# Designing a minibinder against a frog fucolectin domain protein

The target is the fucolectin tachylectin-4 pentraxin-1 domain-containing protein from Anura.

Target sequence: MKLLLLVVLVWTASDEASADRNLALEGRATMSSIWMDPHIHQSFLGDAINGIDGNTDSVYFHGSCFHTGLDSPAWYRVDLLRTSRISSITITNRGDYGSRTNGAEIRIGDSLAKNGNNNPRCAVVTSIADGETRTYQCNNMVGRYVNIVLTGKTEFLHLCEVQIFGENLPRPFSCTV

Starting binder sequence: MTDEERNAYMEAALEELIRQAEAAGPGAAEHLARLRELRERARGKYSIEDMEEIHKELEELAVALYRLRQQQ

Backbone model:
């Protein structure tokens, strides 16, 4: 009885300290296009998965970054697979040509209208240096999709990591089950 | 990523941009010449610094060719 109560108390204390986790690691990534189709030569340099694989190496040629083609707009989307509360988003910029990211919008929501680019805006990446890791507060916005989009220009979009901190929300009760 | 996979990606990027420059006609002659020089350099042995420099030039040439297409 004393041992069981001790285990319960320790367990509940640990649960009180639960912190937001990087939801992107379990997500799926899509982007507007890929710079140089890797399927022709089975290369994955610049592939969308490189932005959510946990590797923050900012040297593009090491294979640690995603890279779109020249798109209007260029965009990257992380599907969290579940509606989630998102406290913050951290991005690691490419170690060169990082000014291409300037003006990108971070958008969070549940809609795929315009590829998810019409969802509410969390932040604007006004300026970010080469290889810089920067965190944006999203104020517990709720969504399944996190998009990074370069509106108003034709450009490459490349980031070496996108981290999405928050928690999955409970699934809604189903009336048909 | 292996060195062989990286070299294959570089060759694919060069060949695609060369095709685009050839299709763009005489306005892209300078760009095409530079791409052919980079292709010869990429066929040789090159350092990591060389790969980074070639990569930067390919992206700049891709932007330049895109802009030429938009002017038509």

All structures and effects described here are computer predictions of the interface, not measurements.

## Binder positions 9 and 66

The first trial combines Tyr9→Phe, in the binder's first helix, with Tyr66→His, in its third, and predicted binding is stronger. Without its hydroxyl, residue 9 loses a hydrogen bond to the backbone of target Trp35, but it stays against target Met36 and reaches Leu45. His66 rests on target Leu70 and Thr154 as the tyrosine does, minus the hydrogen bond to Thr154. Both substitutions carry forward, though this trial cannot separate their effects.

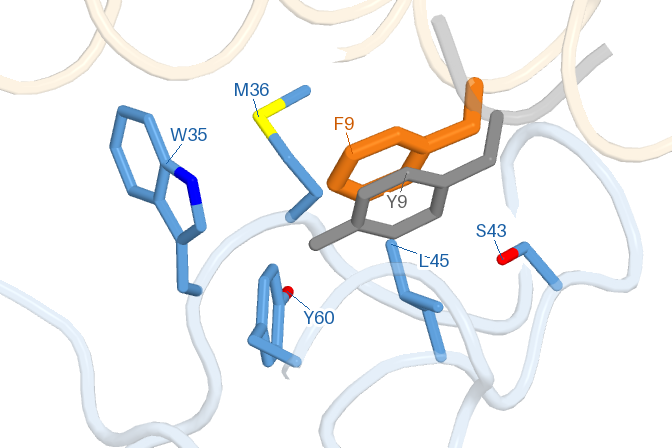
Tyr9→Phe, with the old side chain in gray, the new in orange, and target residues including Trp35, Met36 and Leu45 in blue. Throughout, dashed lines are the polar contacts of just the one model drawn; the description keeps to bonds found in a majority of the models.

The reversal Phe9→Tyr is predicted to be harmless, with no real gain. The ring keeps its contacts with target Met36 and Leu45, and the hydroxyl now bonds to target Tyr60. Since either ring serves, the earlier gain probably comes from His66. Phe9 stays.

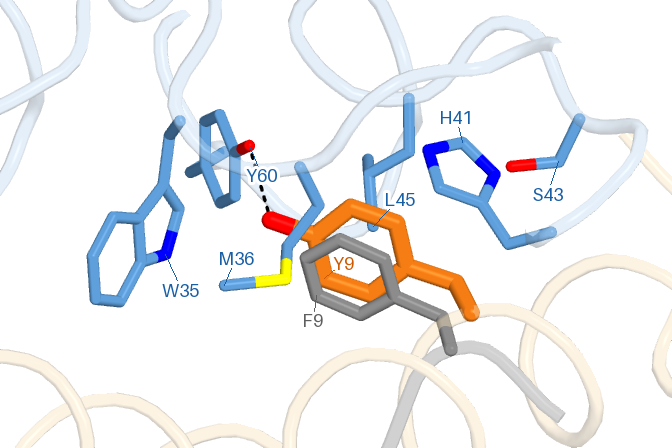
Phe9→Tyr beside target Met36, Leu45 and Tyr60.

## The third helix against target Arg94, Tyr97 and Phe156

Together, Glu16→His and Glu59→Gln give a poorer predicted binder, which cannot be placed reliably on the target. In the best design so far, Glu16 has no stable partner, whereas Glu59 hydrogen-bonds to target His67 and forms salt bridges with target Arg94 and Arg100. Losing that charge pairing is the likelier cause, although neither substitution is tested alone.

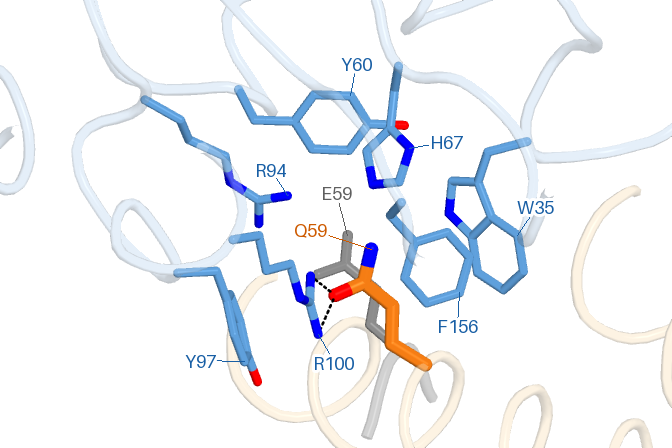
Glu59→Gln among target His67, Arg94 and Arg100.

Val63→Ile is predicted to be helpful. Both side chains lie against target Leu70 and Phe156, and the extra carbon of isoleucine may fill this hydrophobic patch more fully. Binder Glu59 also gains contact with target Phe156. Ile63 is kept.

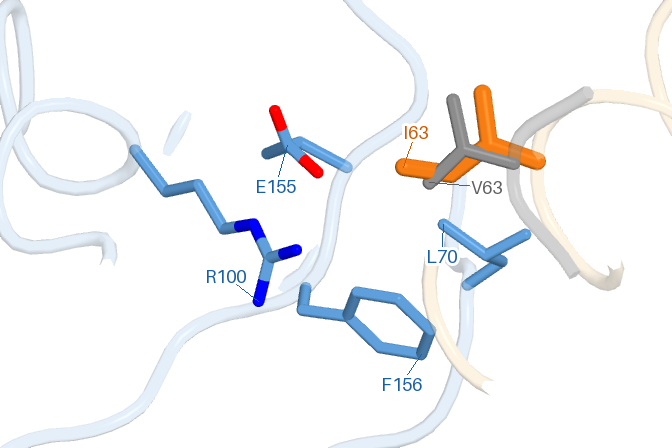
Val63→Ile next to target Leu70 and Phe156.

With Glu59→Asp, predicted affinity is far lower. Glutamate lies along target Trp35 and Phe156 while reaching His67, Arg94 and Arg100, but the aspartate variant has no dependable bound model. Aspartate carries the same charge on a chain one carbon shorter, which suggests that reach matters here too.

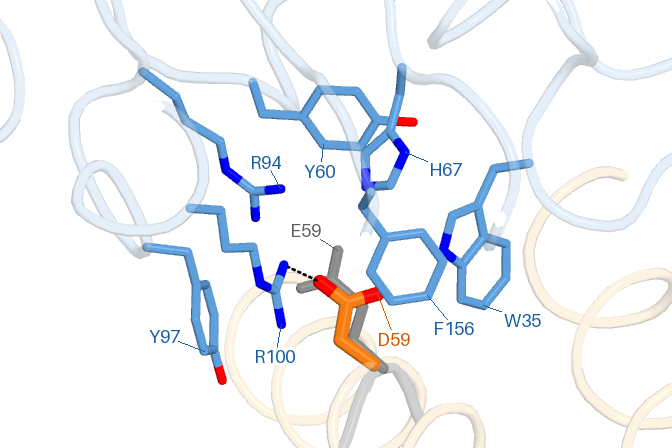
Glu59→Asp with target Trp35, His67, Arg94 and Arg100.

Pairing Lys56→His with His66→Tyr weakens predicted binding. Residue 56 trades a salt bridge with target Asp96 for a hydrogen bond to target Tyr97, which it still leans on. Tyr66 recovers its hydrogen bond to target Thr154. Either substitution could be responsible, though the earlier trials already point to a preference for histidine at 66.

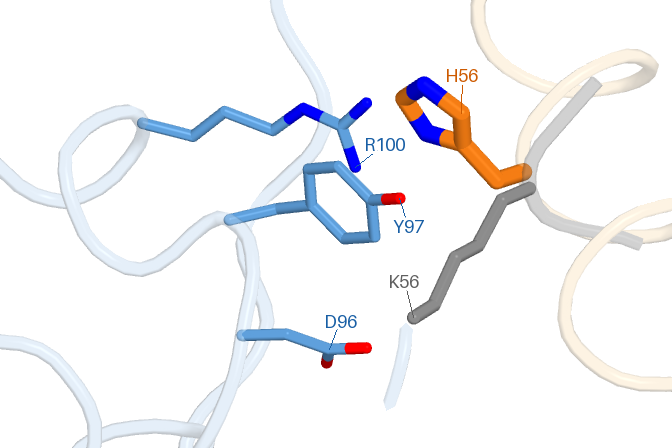
Lys56→His near target Asp96 and Tyr97.

Glu59→Trp is predicted to be highly damaging, and the binder's placement becomes uncertain. A bulky, neutral indole cannot replace the salt bridges to target Arg94 and Arg100, and it may also crowd the site.

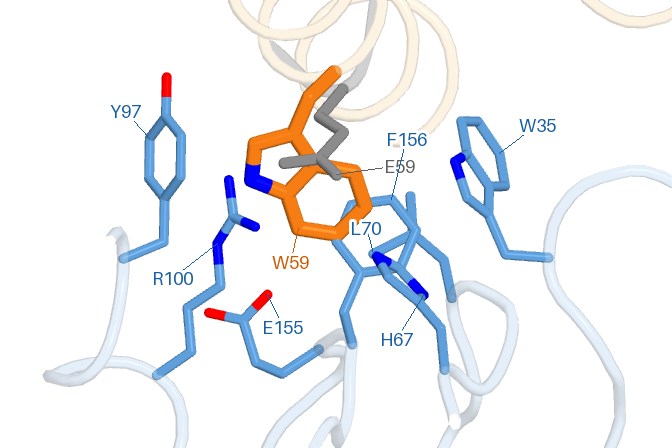
Glu59→Trp, overlaid on the earlier design's pose, with target Trp35, His67, Arg100 and Phe156.

Glu59→Met makes a far poorer predicted binder, again without a trustworthy bound structure. Methionine is flexible and could in principle lie along target Trp35 and Phe156, but it offers the target arginines no charge. Taken together, the variants at 59 suggest a need for a carboxylate held at glutamate's length.

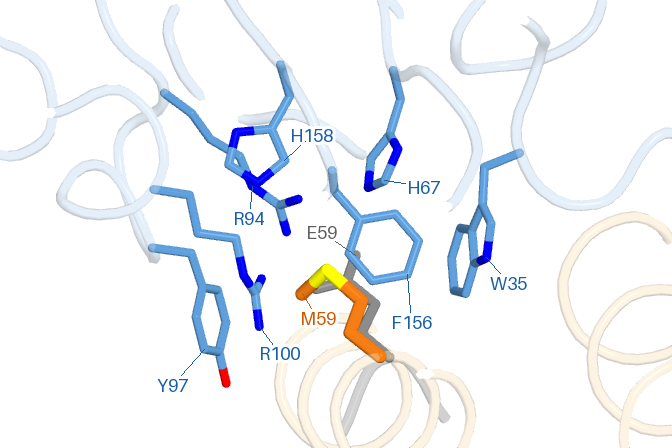
Glu59→Met amid target Trp35, Arg94, Arg100 and Phe156.

## Around target Trp35 and Asp96

Ala62→Gly lowers predicted affinity. The alanine methyl sits on target Trp35, while glycine only grazes that ring and target Leu70. The cost may reflect both the lost packing and glycine's weaker tendency to form a helix.

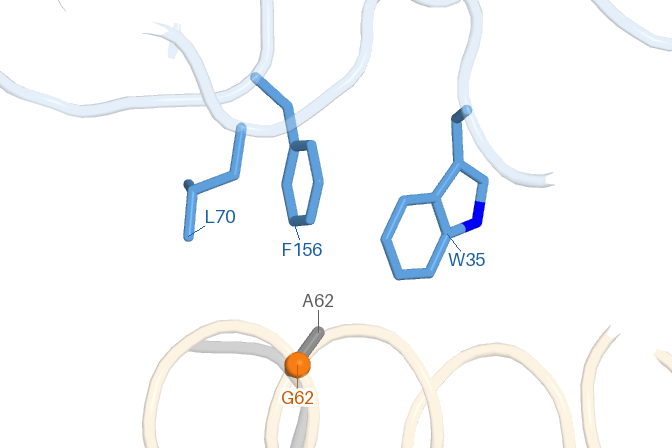
Ala62→Gly facing target Trp35 and Leu70.

Lys56→Glu is predicted to be harmful. Contact with target Tyr97 persists, but the salt bridge to target Asp96 gives way to a close approach of negative charges. Repulsion is a plausible explanation.

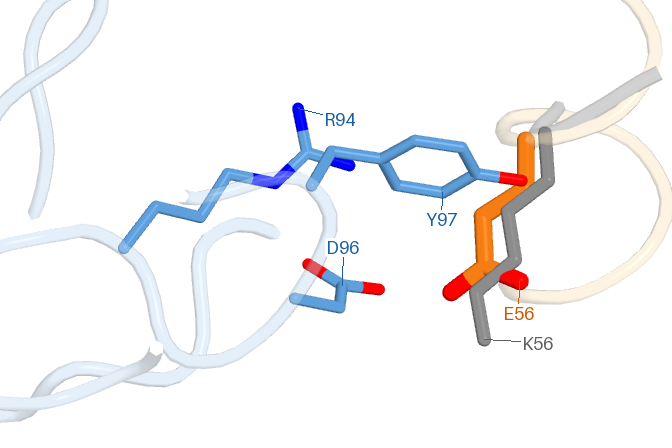
Lys56→Glu alongside target Arg94, Asp96 and Tyr97.

The next trial makes Phe9→Trp and Ala62→Leu, and predicted binding is weaker. Trp9 keeps target Met36 but leaves Leu45 for Asp37 and Ile40. Leu62 retains target Trp35 and adds Leu70 and Phe156. The larger side chains touch more of the target, so these contacts do not readily explain the loss or show which substitution causes it.

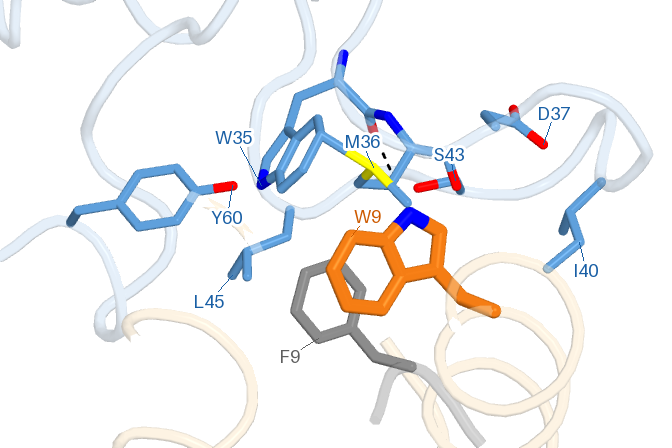
Phe9→Trp with target Met36, Asp37, Ile40 and Leu45.

Leu58→Lys with Ile63→Pro is predicted to be very damaging, leaving no reliable model of the complex. In the best design so far, Leu58 only brushes target Trp35, while Ile63 covers target Leu70 and Phe156. Proline may distort the helix that carries binder Glu59, though the new lysine could also contribute.

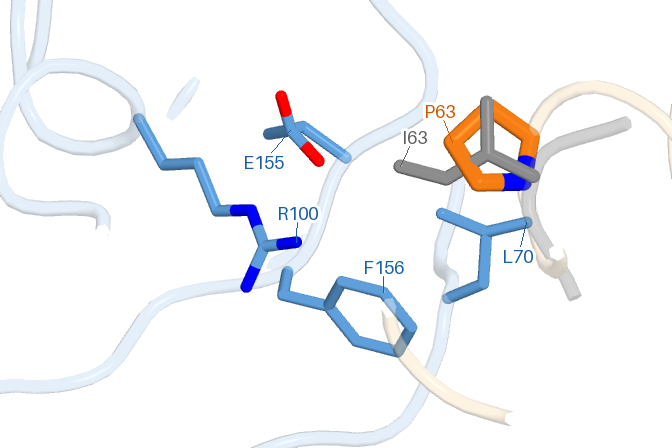
Ile63→Pro opposite target Leu70 and Phe156.

Lys56→Gly gives much stronger predicted binding. The salt bridge to target Asp96 disappears, and glycine makes only glancing contact with target Tyr97 and Arg100. Binder Glu52 also loses contact with target Phe61, and binder Glu60 its hydrogen bond to target Tyr97.

The gains lie on the first helix: binder Glu5 meets target Ser43, binder Ala8 meets target His41, and binder Arg6 hydrogen-bonds to the backbone of target Phe61. Removing the side chain may let the binder settle into a position that engages this helix better. Gly56 joins the best design so far.

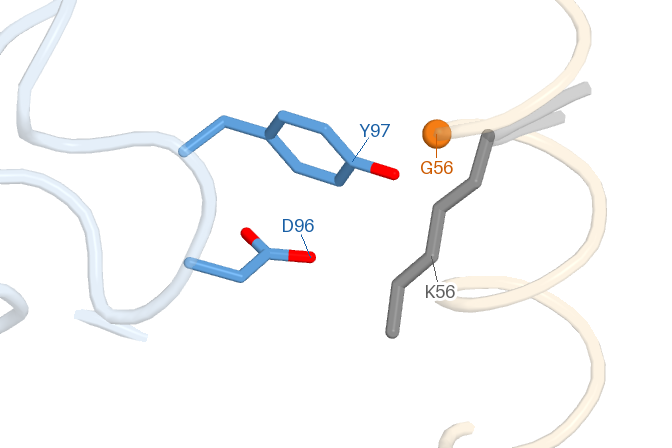
Lys56→Gly beside target Asp96 and Tyr97.

After Gly56→Asn, predicted affinity is much lower. Asparagine hydrogen-bonds to target Arg94 and Asp96 and rests on Tyr97. However, binder Arg6 loses its bond to target Phe61, and binder Phe9 parts from target Trp35 and Tyr60. This supports the idea that a side chain at 56, even one with good local partners, compromises the fit of the first helix. Gly56 is retained.

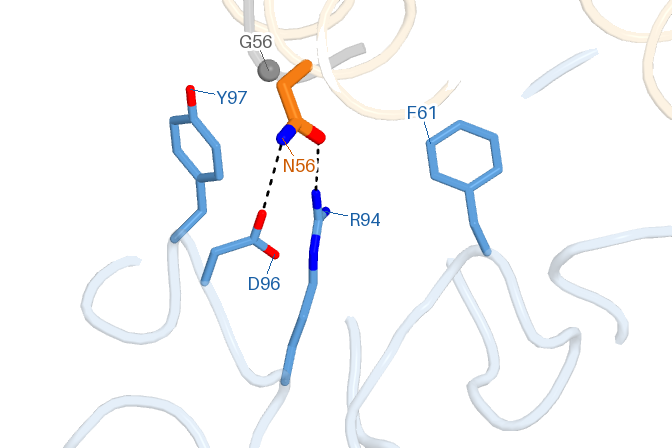
Gly56→Asn near target Arg94, Asp96 and Tyr97.

## The first helix against target Met36, Ile40 and Tyr60

Glu16→Tyr leaves predicted binding about the same. The glutamate touches target Met36, whereas the tyrosine lies on target Ile40. Nearby contacts are reshuffled, with target His41 passing from binder Ala8 to Ala12, and target Ser43 from binder Glu5 to Phe9, which loses target Tyr60. Gains and losses appear to cancel, and Glu16 stays.

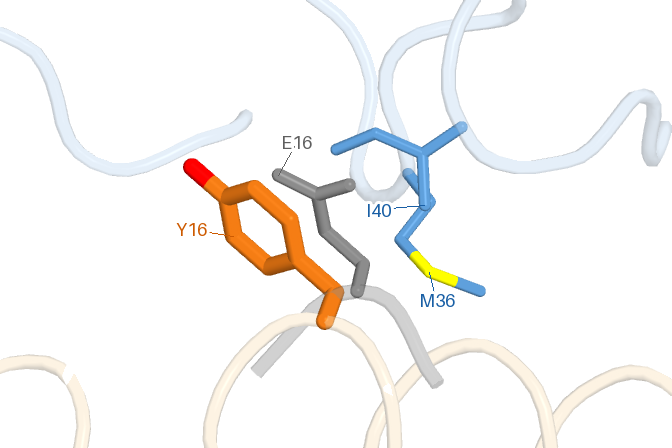
Glu16→Tyr next to target Met36 and Ile40.

Phe9→Tyr, now made with Gly56 and Ile63 present, is predicted to be tolerated, with no clear advantage. Both rings nestle among target Met36, His41, Leu45, Tyr60 and Phe61. Tyrosine adds a hydrogen bond to target Tyr60 but gives up contact with Trp35. The ring seems to matter more than the hydroxyl, and Phe9 remains.

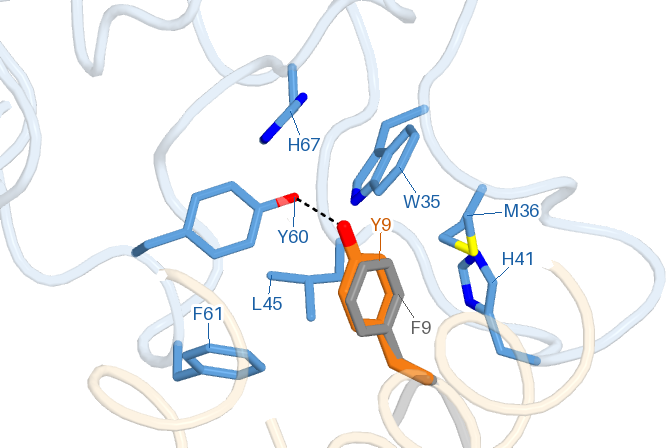
Phe9→Tyr among target Met36, His41, Leu45, Tyr60 and Phe61.

## The whole interface

The best design overall carries Tyr9→Phe, Lys56→Gly, Val63→Ile and Tyr66→His. It is a far better predicted binder than the starting design, and its interface is modelled with confidence.

Final binder sequence: MTDEERNAFMEAALEELIRQAEAAGPGAAEHLARLRELRERARGKYSIEDMEEIHGELEELAIALHRLRQQQ

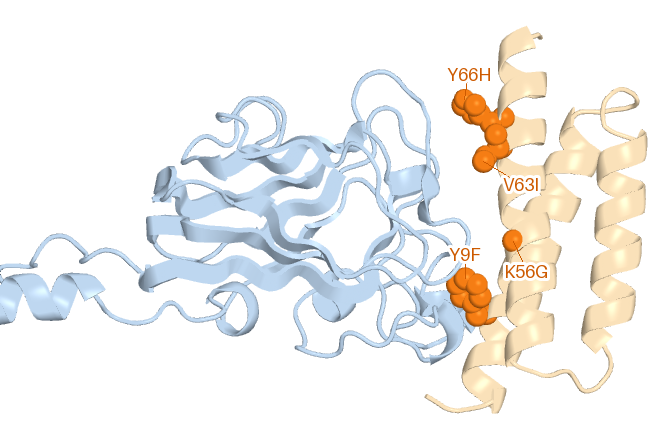
The final complex, with the target in pale blue, the binder in pale orange and the side chains that differ from the start as orange spheres.

Above all, the predictions favor glutamate at binder position 59, reaching target His67, Arg94 and Arg100, and glycine at 56, which appears to let the first helix engage. Around these, they favor alanine at 62 against target Trp35, isoleucine at 63 on target Leu70 and Phe156, and probably histidine at 66 beside target Thr154. Phenylalanine or tyrosine at 9 suits the largely hydrophobic surface around target Met36, Leu45 and Tyr60, while position 16 accepts glutamate or tyrosine.

The predictions argue against a shorter or uncharged residue at 59, glycine at 62, and the side chains tried at 56, even those that add hydrogen bonds. Bulkier residues at 9 and 62, lysine at 58 and proline at 63 also look unfavorable, although that evidence comes only from paired substitutions.